The target is a DUF6634 family protein from Phyllobacteriaceae.

Target sequence: GSLPEELAGVEPPILDRWAPAFGNNVFLVGLSTGHPKLIGENRLISTSELMLVSEDQTWARTLSRWYRLGREVSRTELDG

Starting binder sequence: SSLRFRISEGEEPDTYRIEIDDEVRELTREEVLELVRRALENDNFLLPHVLVALFKRQRFGDFGEEIASIVREYMRERGLEDFSFF

Co-folded model of the target and the binder:
Amino acid sequence: GSLPEELAGVEPPILDRWAPAFGNNVFLVGLSTGHPKLIGENRLISTSELMLVSEDQTWARTLSRWYRLGREVSRTELDG
Amino acid sequence: SSLRFRISEGEEPDTYRIEIDDEVRELTREEVLELVRRALENDNFLLPHVLVALFKRQRFGDFGEEIASIVREYMRERGLEDFSFF
């Protein structure tokens, strides 16, 4: 889907090789680049609660911030 | 299909129901630790990280921190100490 207007001119962090995790609430895990607090490239993080994901899975909103989504992690990547 | 992770209490005391994609296992505390160690041996840091996050967020006592300590030790031994997961 289209990028929300409030995201225009903002460079959200990229979350690559992501997957949803289902605890008391839903959050994302993945490899972060450009996170304002969790500094580093391809840094393994977990997000705050997931609020929205675009239909084409190119962006997401958590309680804390927007993320540009890369590729979903695959089972083969998990098994190493 | 999308890979997904879920944890809940198992049917027996001190067991946990762990769902990874379409695979569901009911594991004891020790079996969870072995799962983590095997993942690390195969350079799979995602699964241990997810387990730490889920166990901590669902407040299963100190178990989340116990898992996190194992992960940190393995990363330190491999020179990856700058990865801050938790």
């Amino acid at each position: 889907g289209s990028l929300p207007e409030e995201l225009a001119g903002v460079e959200p962090p990229i979350l690559d090789r992501w997957a949803p995790a289902f605890g008391n609430n839903v959050f994302l895990v993945g490899l972060s680049t450009g996170h304002p607090k969790l500094i580093g490239e391809n840094r393994l993080i977990s997000t705050s609660e997931l609020m929205l994901v675009s239909e084409d899975q190119t962006w997401a909103r958590t309680l804390s911030r927007w993320y540009r989504l890369g590729r979903e992690v695959s089972r083969t990547e998990l098994d190493g | 299909s999308s890979l997904r992770f879920r944890i809940s209490e198992g049917e027996e005391p001190d067991t946990y129901r762990i769902e990874i994609d379409d695979e569901v296992r009911e594991l004891t505390r020790e079996e969870v630790l072995e799962l983590v160690r095997r993942a690390l041996e195969n350079d799979n840091f995602l699964l241990p990280h997810v387990l730490v996050a889920l166990f901590k967020r669902q407040r299963f006592g100190d178990f989340g921190e116990e898992i996190a300590s194992i992960v940190r030790e393995y990363m330190r031994e491999r020179g990856l100490e700058d990865f801050s997961f938790f």

Every structure and binding outcome described here comes from computational prediction, not from measurement.

## Helix 2 and the C-terminus

What does P48A/F86Q do to the starting binder? It brings a predicted gain, and this variant becomes the template, the design that further mutations build on. Position 48, in helix 2, has no steady target contact either way, though alanine generally suits helices better. The terminal F86 also had none, whereas Q86 packs against target L38 and hydrogen-bonds to the target's S46 backbone. Either mutation could be responsible.

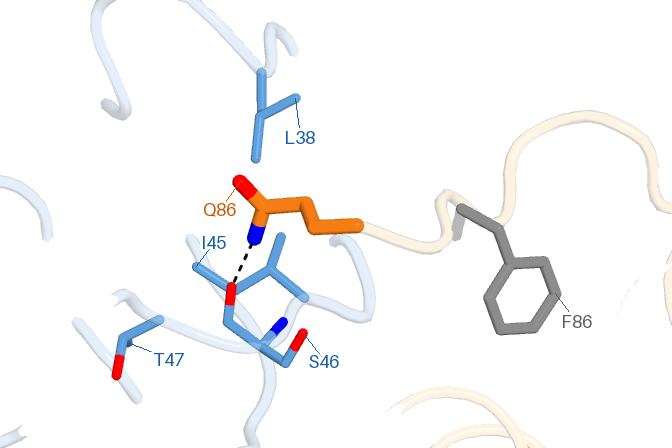
F86Q near target L38, I45 and S46, with the old side chain gray, the new one orange and target residues blue. The close-ups each come from a single predicted structure, whose polar contacts are dashed; the discussion ignores those that don't recur across predictions.

## Strand 1 and helix 2

How does R6Y/L54P/R57S fare? It ranks far worse, with no reliable binding arrangement. In the template, R6 rests on target F22, L54 covers target A21 and F27, and R57 hydrogen-bonds to target N24, S46 and T47. Proline may distort helix 2, and serine lacks arginine's reach.

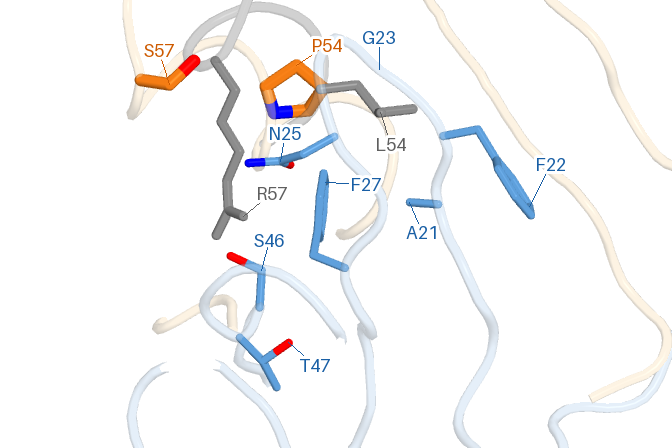
R57S and L54P, laid onto the template's pose, near target A21, F27 and S46.

## Three hydrophobic positions

Can the binder take L3R/I20M/F83L? The predicted loss is large, and the model cannot place the variant with confidence. The binder's loop residues L3 and F83 lie against target V73/L78 and L44 respectively, while I20 in strand 2 only grazes target L78. Putting a charge against hydrophobic side chains at position 3 is a plausible cause.

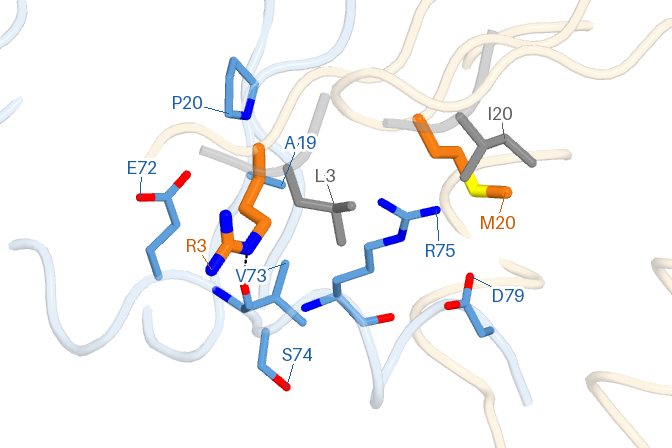
L3R and I20M near target V73, S74 and R75.

## A loop and helix 2

What about D22A/L46V/R57K? This variant ranks far worse, and its docking is uncertain. Binder D22 only brushes target R75, but L46 packs against target V73. Valine is shorter and less suited to a helix, and lysine keeps R57's charge without its branched hydrogen-bonding group. Either could matter.

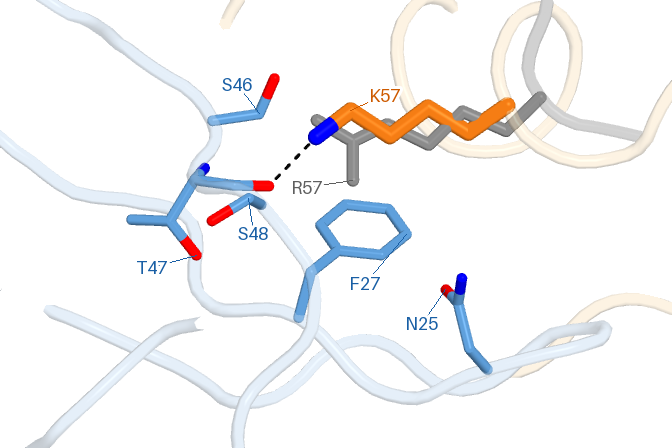
R57K near target F27, S46 and T47.

## Neighbors in helix 2

Does R57L/Q58E help? It is predicted to be very damaging. Binder L57 still meets target F27 but loses arginine's hydrogen bonds. E58 stays against target G23 and N24, now bonding to the backbone of N24 and N25. New bonds there and at the binder's C-terminus apparently cannot compensate, suggesting that position 57 needs more than hydrophobic packing.

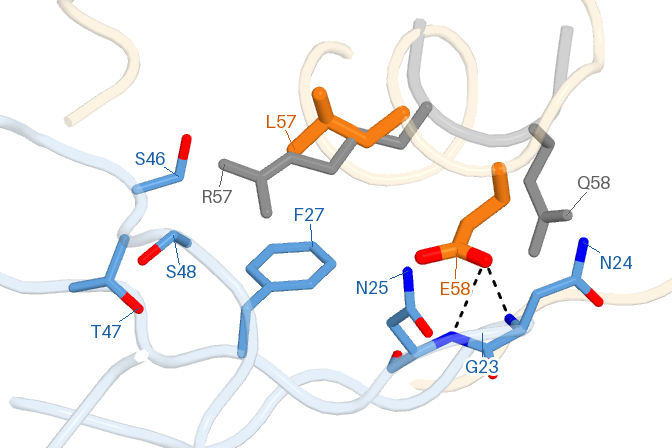
Q58E and R57L near target N24, N25 and F27.

## Tryptophan and asparagine

Where does R57W/Q86N land? It ranks worse than the template. Binder W57 holds no steady contact, perhaps because its rigid ring cannot follow arginine's path. The shorter N86 pairs backbone to backbone with target S46 but no longer reaches target L38.

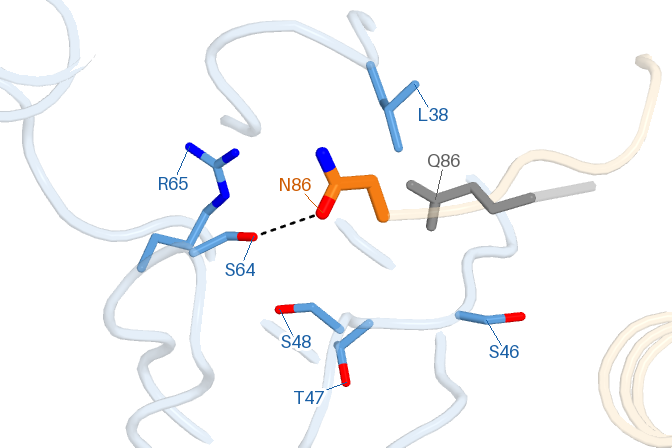
Q86N, with the old binder laid onto the new pose, near target L38 and S46.

## Two loop positions

What follows from L3N/D21N? A large predicted loss. Binder N3 hydrogen-bonds to target E72 and V73 and still touches L78, but gives up leucine's packing on V73. Neutralizing binder D21 removes its salt bridge to target R75. The new hydrogen bonds seem a poor exchange for hydrophobic cover and a charge pair.

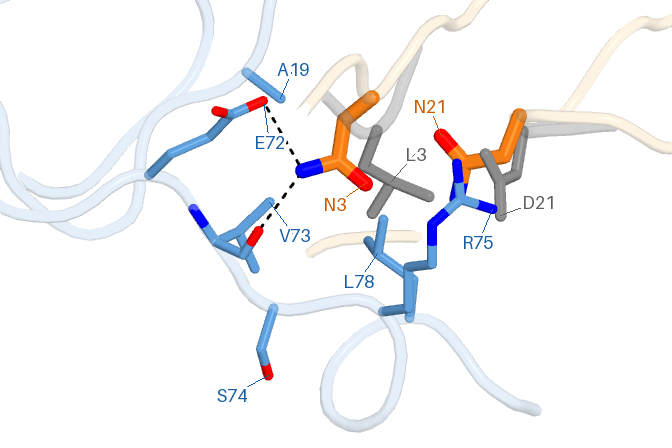
L3N and D21N near target E72, V73 and R75.

## Three smaller side chains

Is R6K/F45L/A53G tolerated? No, it ranks far worse and yields no dependable model of the complex. Binder R6 lay on target F22, while in helix 2, F45 skimmed target L44 and A53 met target F27. Glycine removes that methyl contact and may loosen the helix, although its effect is not isolated.

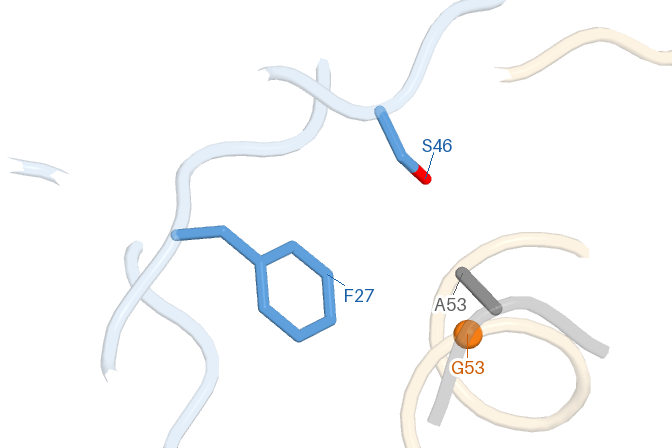
A53G near target F27 and S46.

## Positions 7, 57 and 58

What happens with I7V/R57Q/Q58M? The variant ranks better and becomes the template. Binder V7 keeps strand 1's backbone bond to target F22. Q57 gives up arginine's bonds to target S46 and T47, instead lying along target G23, N24, N25 and F27 and bonding to the backbone of N24 and N25. M58 keeps the packing on target G23 and N24 but drops a hydrogen bond. A neutral amide at 57 plausibly suits this loop's backbone, though the credit cannot be divided.

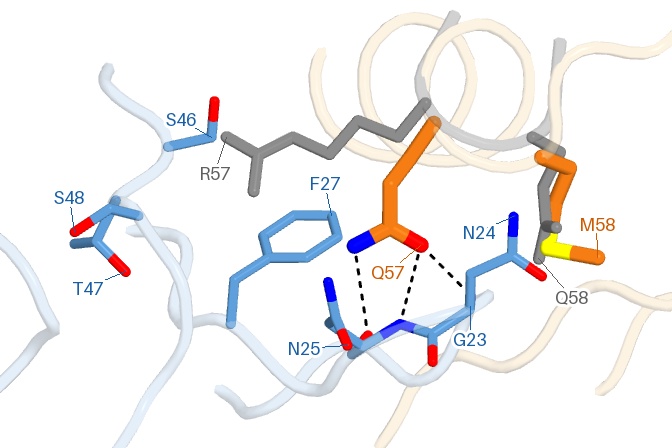
R57Q and Q58M near target G23, N24, N25 and F27.

## Charges on helix 2

How does the template respond to L54K/Q57E/M58D? It suffers a large predicted loss, leaving no trustworthy placement. Binder L54 covered target A21, F22 and F27, where a charge would probably be costly to bury. Glutamate at 57 cannot donate side-chain hydrogen bonds as glutamine does, and aspartate at 58 offers less packing surface than methionine.

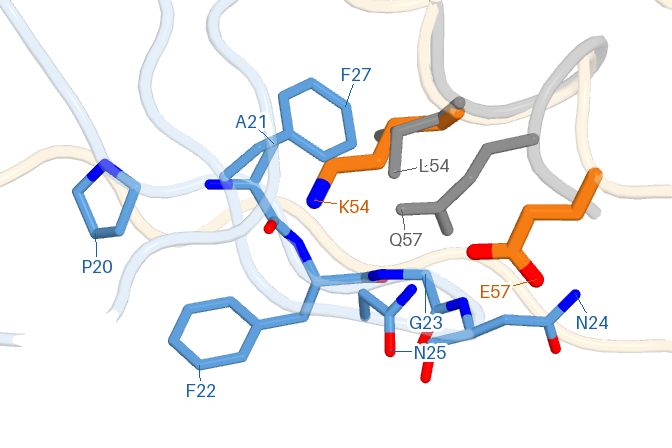
Q57E and L54K, laid onto the template's pose, near target F22, N24 and F27.

## Two strands and a helix

Would F5V/I20R/M58Y be advantageous? It ranks far worse. In strand 1, V5 keeps the backbone pairing with target P20 and F22 but loses phenylalanine's packing on target A19, A21 and L78. Binder R20 gains a bond to the target's L78 backbone, while N44 loses one, and Y58 only grazes target N24. Strand pairing alone seems insufficient.

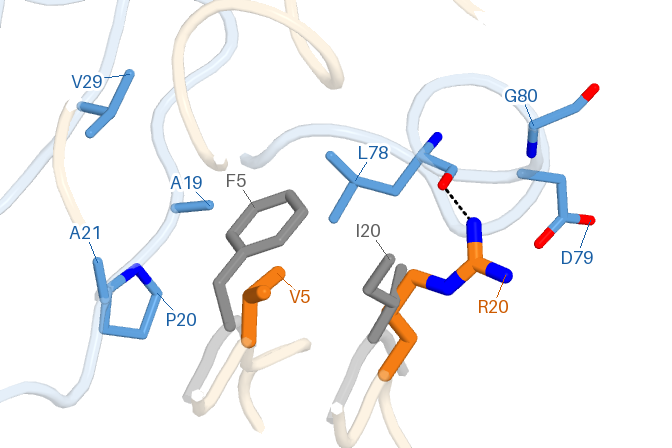
F5V and I20R near target A19, A21 and L78.

## Exchanging rings and leucines

What comes of F5L/D22N/L54Y? The combination is predicted to be severely damaging, and no convincing complex emerges. Leucine may underfill the space binder F5 occupies among target A19, A21 and L78, while tyrosine at 54 may crowd target F22 and F27. Binder D22 had only marginal contact with target R75.

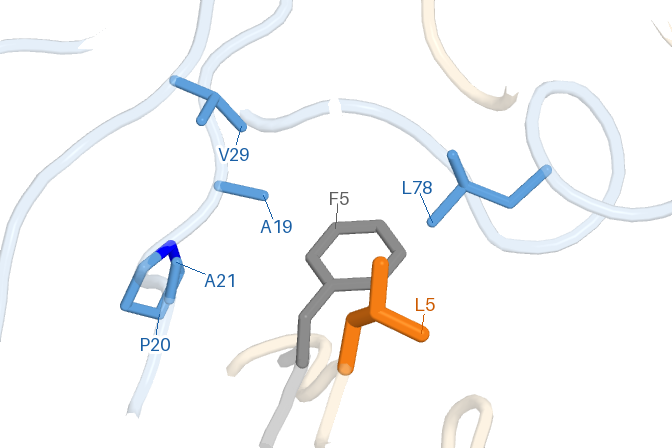
F5L near target A19, A21 and L78.

## Positions 44, 49 and 83

How does N44Y/H49Q/F83Q compare? It ranks about the same, so the template stays. The binder's loop residue Y44 trades a hydrogen bond to target L78 for packing along L78, D79 and G80. In helix 2, Q49 keeps target L44 and I45 but loses V29 and the bond to S46. Binder Q83 largely lets go of target L44. Gains and losses may cancel.

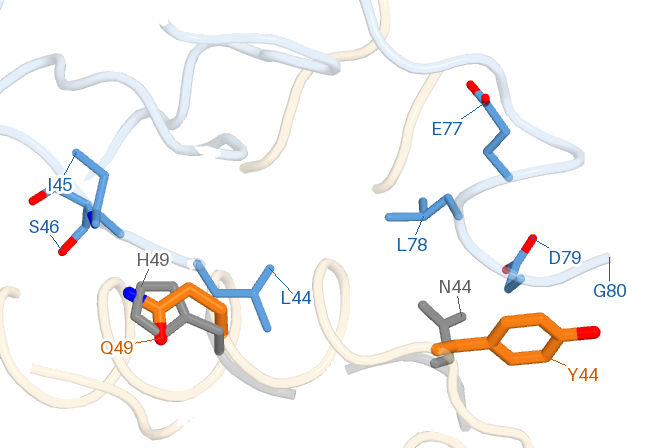
H49Q and N44Y near target L44, I45 and L78.

## One mutation in each helix

What is the effect of L33I/V50A? It ranks better and is adopted as the template. Binder position 33, in helix 1, has no steady target contact before or after. A50 touches target V29 as valine did, and binder F5 now reaches V29 too. The smaller residue may allow closer packing, but the contacts do not settle the cause.

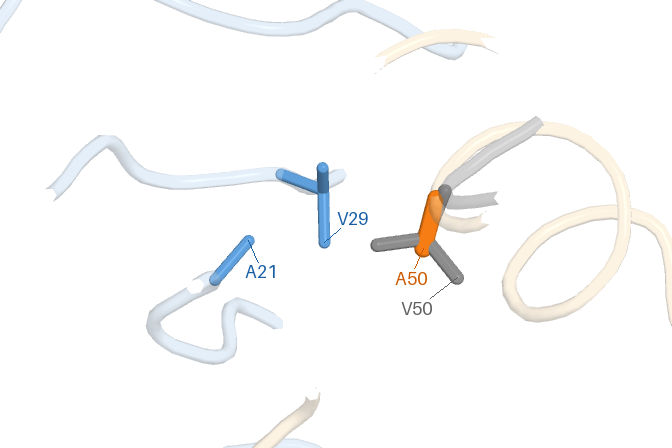
V50A near target A21 and V29.

## One face of helix 2

Can A50K/A53M/L54A work? It ranks far worse, with no credible docking. Longer side chains at binder positions 50 and 53 may collide with target V29 and F27, while alanine at 54 would cover less of target A21, F22 and F27.

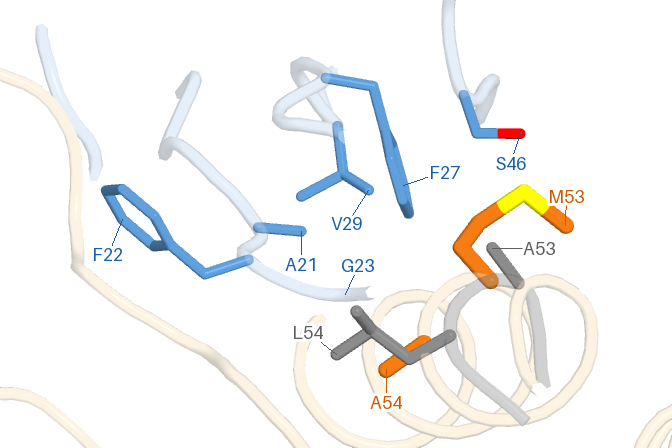
L54A and A53M, laid onto the template's pose, near target A21, F22 and F27.

## Two loops and helix 2

What does E12K/H49F/E81P bring? A predicted gain, so it is carried forward. Binder position 12 has no steady contact either way. F49 loses histidine's hydrogen bonds but keeps its packing on target V29, L44, I45 and S46, a largely hydrophobic patch that plausibly suits phenylalanine. P81 adds contact with target R43 and may stiffen the loop before strand 4, where binder S84 now pairs with target L44. No mutation can be credited alone.

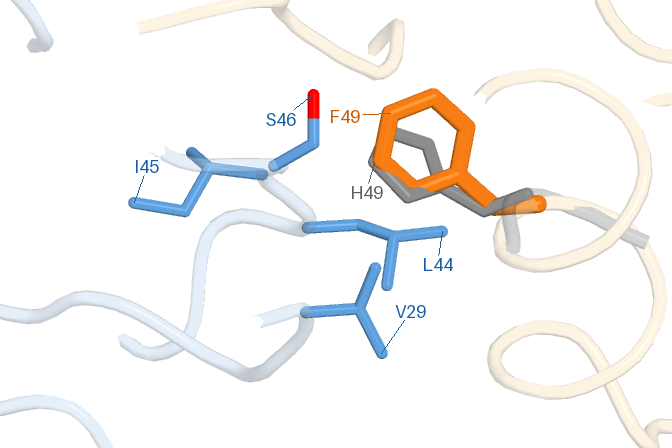
H49F near target V29, L44, I45 and S46.

## What the predictions favor

That last variant is the best overall. It ranks far better than the start, has a confidently predicted interface, and carries I7V/E12K/L33I/P48A/H49F/V50A/R57Q/Q58M/E81P/F86Q.

Final binder sequence: SSLRFRVSEGEKPDTYRIEIDDEVRELTREEVIELVRRALENDNFLLAFALVALFKQMRFGDFGEEIASIVREYMRERGLPDFSFQ

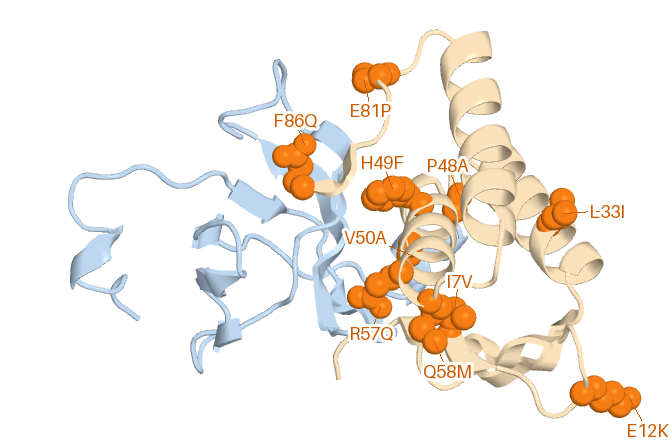
The final complex, with the target pale blue, the binder pale orange and side chains that differ from the start as orange spheres.

The predictions favor a hydrophobic center flanked by backbone pairing: binder strand 1 with target P20 and F22, and strand 4 with target L44 and S46. Between them, they favor binder L3 and L46 against target V73, an aromatic F5 against target A19, A21, V29 and L78, F49 over target L44 and I45, small residues at 50 and 53, and L54 against target A21, F22 and F27. At the edges, they favor Q57 and M58 along the target's G23–N25 loop, P81 by target R43, Q86 near target H35 and S46, and an acidic partner for target R75, supplied by binder E23.

Since mutations come in groups, the warnings are inferences. The predictions disfavor polar or charged residues at binder positions 3 and 54, a smaller side chain at 5, bulk at 50 and 53, hydrophobic replacements at 57, and proline or glycine in the contact face of helix 2.